Shaping a minibinder against a PylC N-terminal domain-containing protein

The starting design is a helical minibinder of 79 residues, and the modelling cannot say with confidence how it sits on its target. That target is a PylC N-terminal domain-containing protein from Pedobacter sp., and the sequence used here may be a single domain of it. All structures are computer models, and every effect on binding is predicted from them rather than measured.

Target sequence: MKILITGGTSATALKLLKTFSAHQVILADYGEVPSFSSAAYNLVSLGDRNDDTLAHTILNNCLDLAVDAVLPLQNYEIEALAKAEVLFNEFNIEVLLPRQEILEAYFTQGENVKADEYVIFIQGEIIFSTLENEFVALQGRGENLSGAYYFAHEKLYLITI

Starting design: SVLAQAKGLYQLLVRIVELKVEEGADAVRSLVESLRGHYEESSSKLDEAIKNTPSDSEFGKEARRYSKKLSEAWEKLVS

Computed backbone of the complex, before any changes:
């Protein structure tokens, strides 16, 4: 499974690399980024940021790079990609976010939550977790969650930067 | 350009230094190893560009500044 992670030059994206060690990872960010590749990951540019075309820009890059999934980390990308999930799925690209109809339970625009504990779901299944918590696992399966989440104050918060 | 690539690499190294501070040296070891070749190449290309540029030019001043920034960030990662 090849996964594109946006905000790819951030400390958060670099931290998440090890949680996808069984996958091929592409770190991506807007504008000029250093180009390189290694056995563990590639770093690429998404091109220019345009807030009116975010989903289109990301989809085109996902198609060009032949990725299977995208993990958007930029706070300003989240609503656009959640709305575009059906379009991405038509091209066999998974959007690693909660579904649009449940997004507000995990994400608030402009809110910046950080925590020590975090968990990553794909289609309701935990692929990495810093904690063992039966209720977190049940919530992931029950809501068929995808994406990366901080756990704090007995709640899950979508990881964004 | 050589300078633009050096600036981008510096920003990436700064983020890895931040990660090292937060998570410890073991958390970044493989990242640092994966970047050694790129650091050495970028540093070498930047030094060569500096040699071929007047020392008082704007490019020369900026290139020297980033050559120092790159080496300082790298030393933090490997120390």
């Amino acid at each position: 499974m090849k996964i594109l992670i946006t905000g790819g030059t951030s400390a958060t994206a670099l931290k998440l690399l090890k949680t996808f060690s069984a996958h091929q990872v592409i770190l991506a960010d807007y504008g000029e980024v250093p180009s390189f590749s290694s056995a563990a990951y590639n770093l690429v540019s998404l091109g220019d940021r345009n807030d009116d075309t975010l989903a289109h820009t990301i989809l085109n890059n996902c198609l060009d790079l032949a990725v299977d999934a995208v993990l958007p980390l930029q706070n300003y990308e989240i609503e656009a990609l959640a709305k575009a999930e059906v379009l991405f799925n038509e091209f066999n690209i998974e959007v690693l976010l909660p579904r649009q109809e449940i997004l507000e339970a995990y994400f608030t625009q402009g809110e910046n939550v950080k925590a020590d504990e975090y968990v990553i779901f794909i289609q309701g299944e935990i692929i990495f977790s810093t904690l063992e918590n039966e209720f977190v696992a049940l919530q992931g399966r029950g809501e068929n969650l995808s994406g990366a989440y901080y756990f704090a104050h007995e709640k899950l918060y979508l990881i964004t930067i | 350009s050589v300078l633009a690539q050096a600036k981008g690499l510096y920003q990436l190294l700064v983020r890895i230094v931040e990660l090292k501070v937060e998570e410890g040296a073991d958390a970044v070891r493989s990242l640092v190893e994966s970047l050694r070749g790129h650091y050495e190449e970028s540093s070498s290309k930047l030094d060569e560009a500096i040699k071929n540029t007047p020392s008082d030019s704007e490019f020369g001043k900026e290139a020297r500044r980033y050559s120092k920034k790159l080496s300082e960030a790298w030393e933090k990662l490997v120390s």

Each round makes one or two swaps in the best design so far and compares the result with it. Swaps are always in the binder, and the target's residues are identified as such.

Round 1 makes the swap H38L in the second helix, and the design ranks far better than the start. There is no reliable picture of what the histidine touches, but the binder now takes up a defined position, with L38 against the target's F36. Leucine is nonpolar and cheaper to remove from water than histidine, so it probably makes a better partner for that aromatic ring. H38L is carried forward.

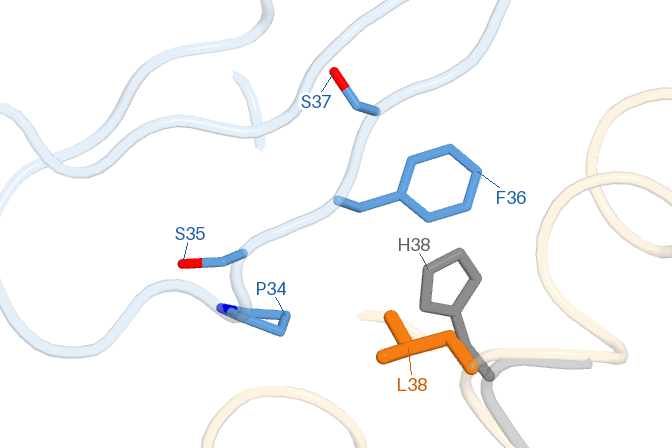
H38L beside target residues P34, S35, F36 and S37, with the old side chain in gray, the new one in orange and the target's residues in blue. The close-ups each come from a single predicted structure, whose polar contacts are dashed; some don't hold up in repeat predictions, and the text doesn't count them.

Round 2 combines Q5R with L31I and ranks worse. Q5, in the first helix, grazes the target's P34 and S35, whereas the arginine finds no lasting partner. In the second helix, L31 rests on target residues L14 and Y41, and the isoleucine keeps the former while trading the tyrosine for the target's L17. These modest changes do not show which swap is responsible, and the pair is set aside.

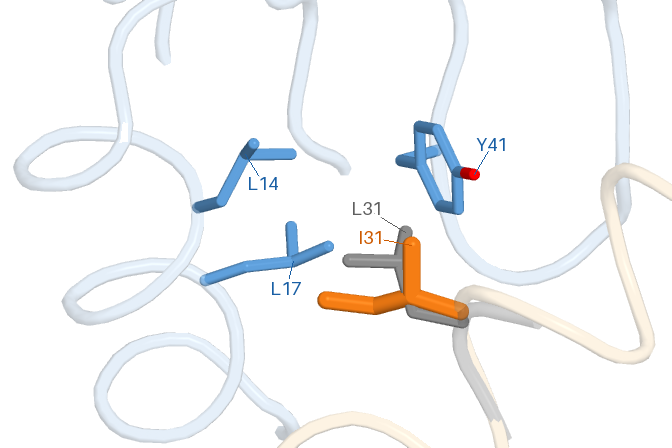
L31I with the target's L14, L17 and Y41.

In round 3, G8V and L19Q together rank far worse. Valine at position 8 only brushes the target's E32 and P34, as the glycine does. L19 lies against L14 and K15 on a target helix, and the glutamine gives up that contact. The binder also shifts, so that E22 loses its salt bridge to the target's K114, and E23 loses both its packing and its salt bridge with the target's K15. A polar amide is plausibly a poor substitute for leucine here, although the branched valine may contribute to the shift. Neither swap is kept.

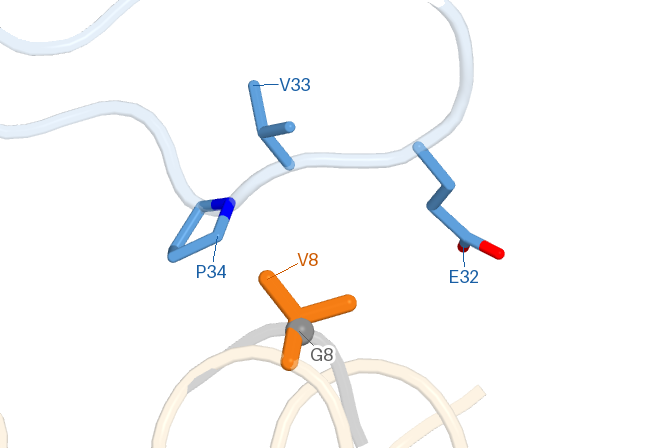
G8V next to target residues E32, V33 and P34.

Round 4 pairs Q5R with G8A, and the result ranks better. Position 5 exchanges a light touch on the target's P34 and S35 for an equally light one on its E32. At position 8, the glancing contact of glycine becomes real packing against the target's E32 and P34. Alanine adds a methyl group and favors a helix more than glycine does, which makes it the likelier source of the gain, though the two effects are not separated. Both swaps join the best design so far.

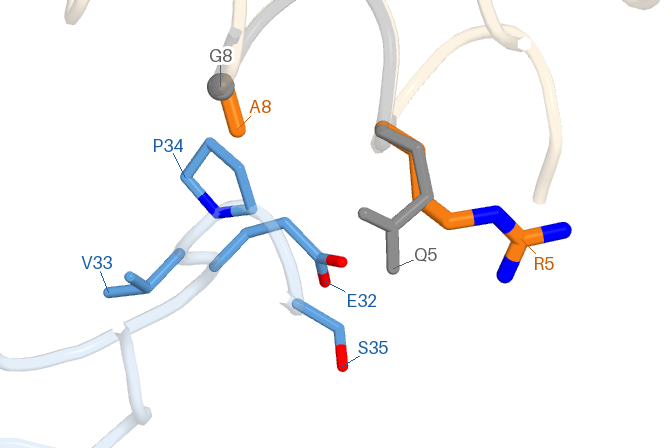
G8A and Q5R alongside the target's E32, V33, P34 and S35.

With R15N and L31I, the design in round 5 ranks better. R15 leans on the target's S10. The shorter asparagine fits against both T9 and S10 in that target loop and forms a hydrogen bond to the backbone of T9, a job that suits a side-chain amide. Position 31 again keeps the target's L14 and moves from its Y41 to its L17, while the binder's E18 gains contact with the target's A11. The hydrogen bond is an appealing explanation, but the credit belongs to the pair, and both swaps are carried forward.

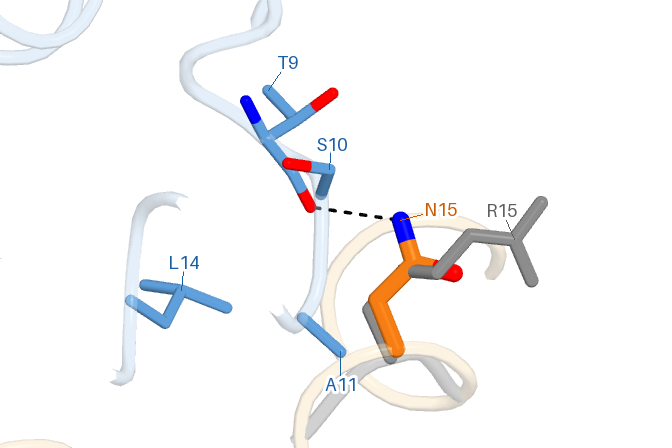
R15N among target residues T9, S10, A11 and L14.

Round 6 tries A8G with L19M, which ranks far worse. Without its methyl group, position 8 merely skims the target's E32 and P34. Methionine lies on the target's L14 and K15, as leucine does. Elsewhere, N15 stops packing against the target's T9, and E18 leaves the target's A11. New contacts from A4, S34 and L38 to the target's E32, F36 and P34, respectively, do not make up the difference. Looser packing at position 8 may be the cause, but the more flexible methionine cannot be cleared. Both swaps are dropped.

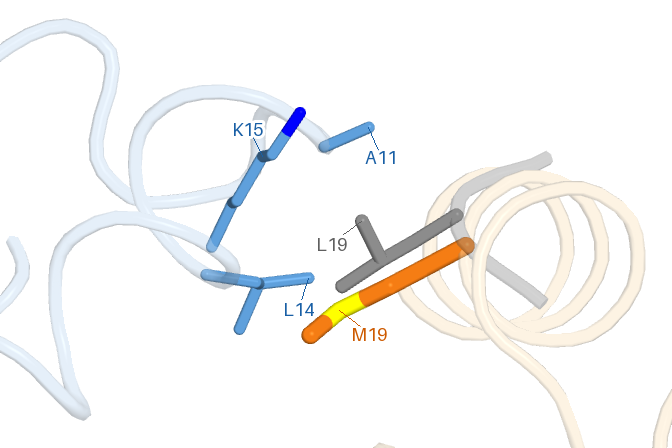
L19M with the target's A11, L14 and K15.

The single swap L35S ranks worse in round 7. L35 sits against the target's F36, whereas serine forms a hydrogen bond to the target's Y41. In the first helix, S1, A4 and R5 pick up contacts with the target's E32, but A8 comes away from the target's E32 and P34, and L9 also leaves that proline. The new hydrogen bond apparently does not repay the loss of nonpolar packing, so L35 stays.

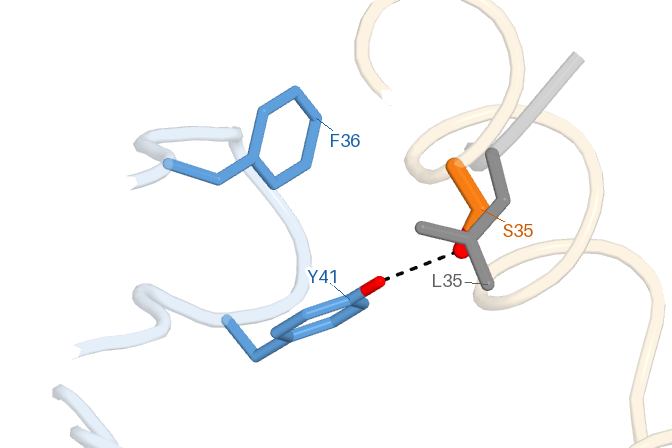
L35S near target residues F36 and Y41.

Round 8 introduces L12F, and it ranks worse. L12 nestles against the target's T9 and L14. Phenylalanine keeps these and reaches the target's P34 and L43 as well, and A8 gains the target's V33. However, the binder's S34 loses its hydrogen bond to the target's Y41. The larger ring may crowd the space between the binder's helices and the target, a reminder that touching more residues need not mean fitting better. L12 is retained.

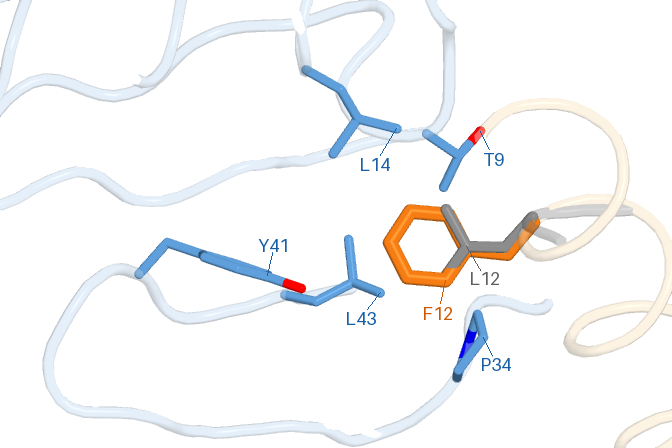
L12F with target residues T9, L14, P34, Y41 and L43.

In round 9, D56S leaves the ranking about the same. This position is in a binder loop, and neither side chain has a lasting contact with the target. N15 loses its packing against the target's T9, an indirect change that the contacts do not explain and that carries no evident cost. The swap is not adopted.

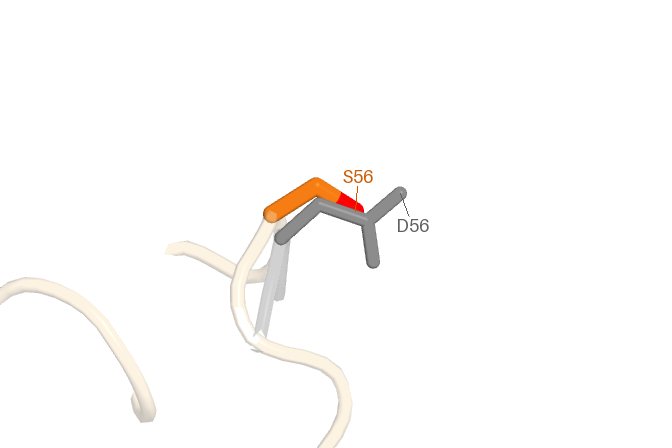
D56S, with no target residue near enough to be drawn.

Round 10 brings in E58D and A73V, and the design ranks about level with the best design so far. Both positions belong to the third helix, and neither engages the target before or after the swaps. That presumably explains why a shorter acid and a bulkier nonpolar group make so little difference. Neither is carried forward.

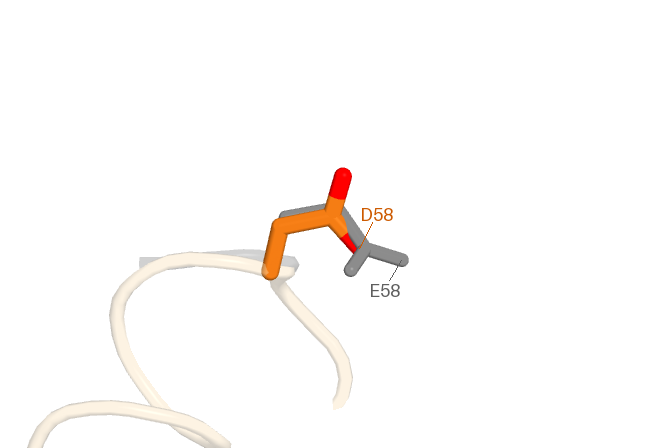
E58D, with no target residue within drawing range.

E22P and L38M, the swaps of round 11, rank far worse. Beforehand, E22 forms a salt bridge with the target's K114, and L38 rests on the target's F36. Afterwards, the binder can no longer be placed reliably, so there are no new contacts to interpret. Proline removes the charge and lacks the backbone hydrogen that a helix normally uses, while methionine puts a more flexible chain beside the aromatic ring. Either could do harm, and both are discarded.

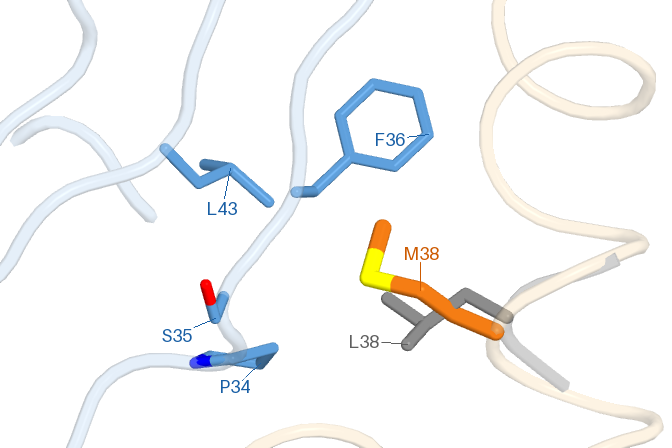
L38M, with the variant laid onto the earlier design's pose, beside the target's P34, S35, F36 and L43.

Round 12 joins N15E to L35F and ranks about the same. Glutamate still lies against the target's T9 and S10, but its hydrogen bond goes to the backbone of the target's A11 instead of T9. Phenylalanine preserves the leucine's contact with the target's F36 and extends to its L43. L12 also gains the target's P34, and S34 gains the target's F36. Each new residue seems to do much the same job as the old, although a gain and a loss could be cancelling. The best design so far is unchanged.

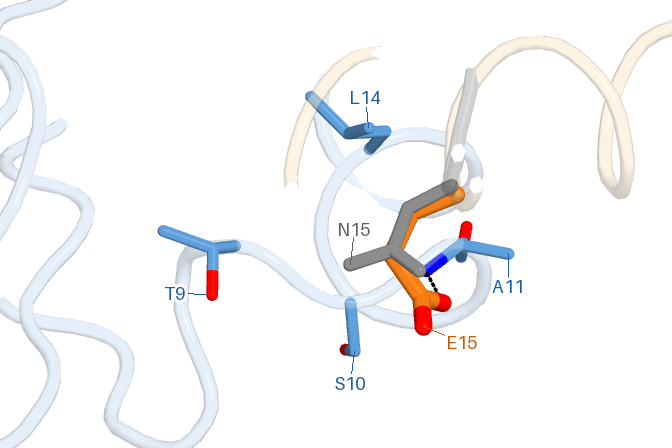
N15E beside the target's T9, S10, A11 and L14.

Round 13 reverses a charge with E18K, and the ranking hardly moves. E18 lies against the target's A11, while the lysine only grazes it. An alanine side chain has no charge to prefer one over the other, and the contact itself appears to be worth little. E18 remains.

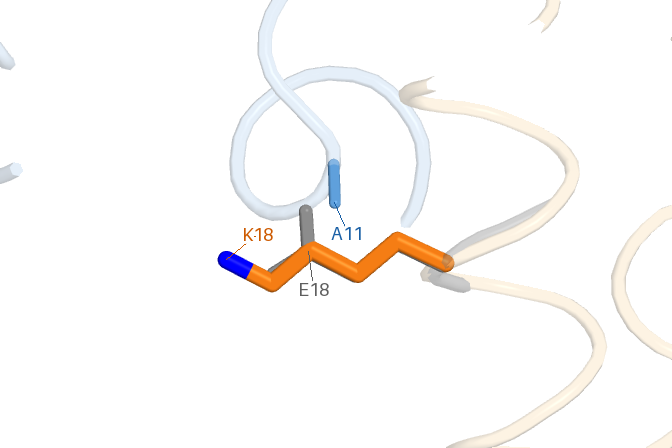
E18K next to target residue A11.

In round 14, the combination of A8G and I31V ranks far worse. Glycine again loosens the contact with the target's E32 and P34. I31 fits against the target's L14 and L17, but valine, one carbon smaller, only just reaches them and the target's Y41. A4, S34 and L38 gain the same contacts as in round 6, again without rescuing the design. Both swaps take nonpolar bulk out of the interface, which probably leaves it underfilled, though their shares of the loss are unknown. Neither is kept.

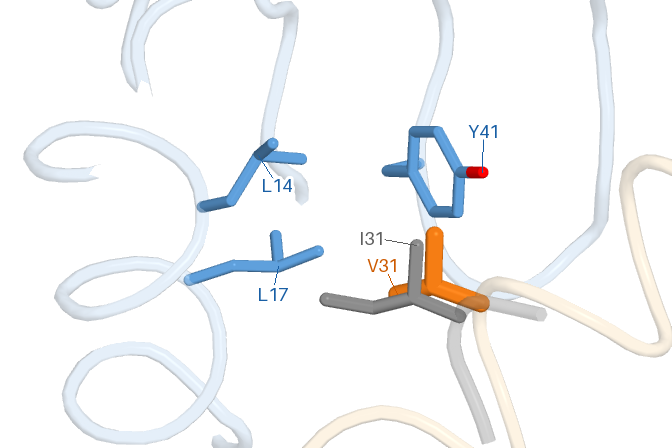
I31V with target residues L14, L17 and Y41.

Round 15 makes the swaps E18F and E22T, and the design ranks worse. Phenylalanine rests on the target's A11 just as glutamate does, with no new partner for its ring. The short, neutral threonine cannot maintain E22's salt bridge to the target's K114, and N15 loses its packing against the target's T9. Since position 18 tolerates lysine, and the same loss at N15 is harmless in round 9, the missing salt bridge is the leading suspect, though it is not tested alone. Both glutamates stay.

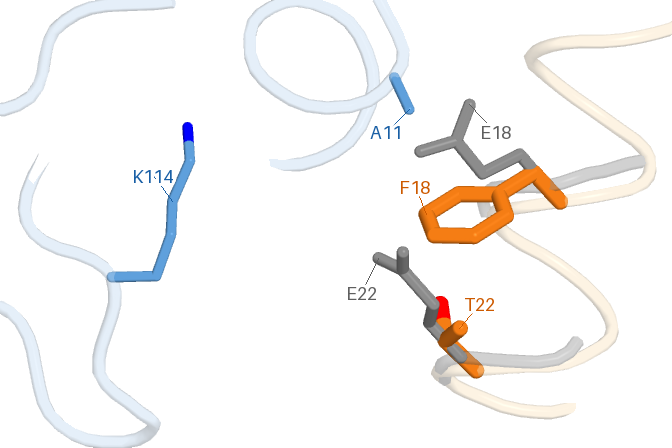
E18F and E22T with the target's A11 and K114.

S1N, in round 16, ranks about the same. The residue is at the binder's N-terminal tip, where neither serine nor asparagine holds a steady contact with the target, so exchanging one small polar group for another has little to act on. The swap is not taken up.

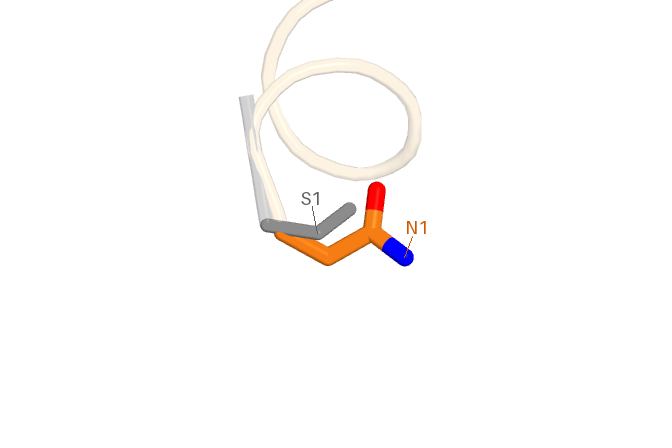
S1N, with no target residue close enough to show.

The best design overall is the one from round 5, which carries Q5R, G8A, R15N, L31I and H38L. It ranks far better than the start, and its interface is predicted with confidence.

Final design: SVLARAKALYQLLVNIVELKVEEGADAVRSIVESLRGLYEESSSKLDEAIKNTPSDSEFGKEARRYSKKLSEAWEKLVS

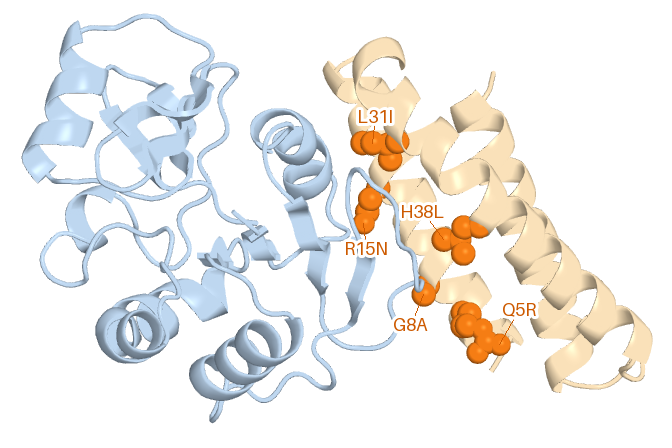
The whole final complex, with the target in pale blue, the binder in pale orange and the side chains that differ from the start as orange spheres.

For this target, the predictions favor a binder that presents a closely fitted nonpolar face on two helices. On the second helix, L35 and L38 cover the target's F36. Leucine in place of histidine at position 38 is the clearest single gain, and position 35 does worse with serine but accepts phenylalanine, at least alongside N15E. The target's L14 is surrounded by L12, L19 and I31, with I31 also reaching the target's L17, and medium-sized aliphatic side chains appear to suit these positions. A8 and L9 meet the target's P34. Alanine looks like the best size tried at position 8, since both returns to glycine rank far worse, although each comes with another swap.

Around that face, the predictions favor polar groups with definite partners. Position 15 suits a side chain that can hydrogen bond to the target backbone near T9 to A11, S34 bonds to the target's Y41, and the acidic E22 and E23 pair with the target's K114 and K15. Positions 1, 56, 58 and 73 are indifferent to the swaps tried, and position 18 accepts either charge.

The predictions argue most directly against phenylalanine at position 12 and serine at position 35. With less certainty, because the evidence comes from paired swaps, they also argue against shrinking position 8 or 31, replacing the leucine at 19 or 38, and putting proline or a short neutral residue in place of the acid at 22.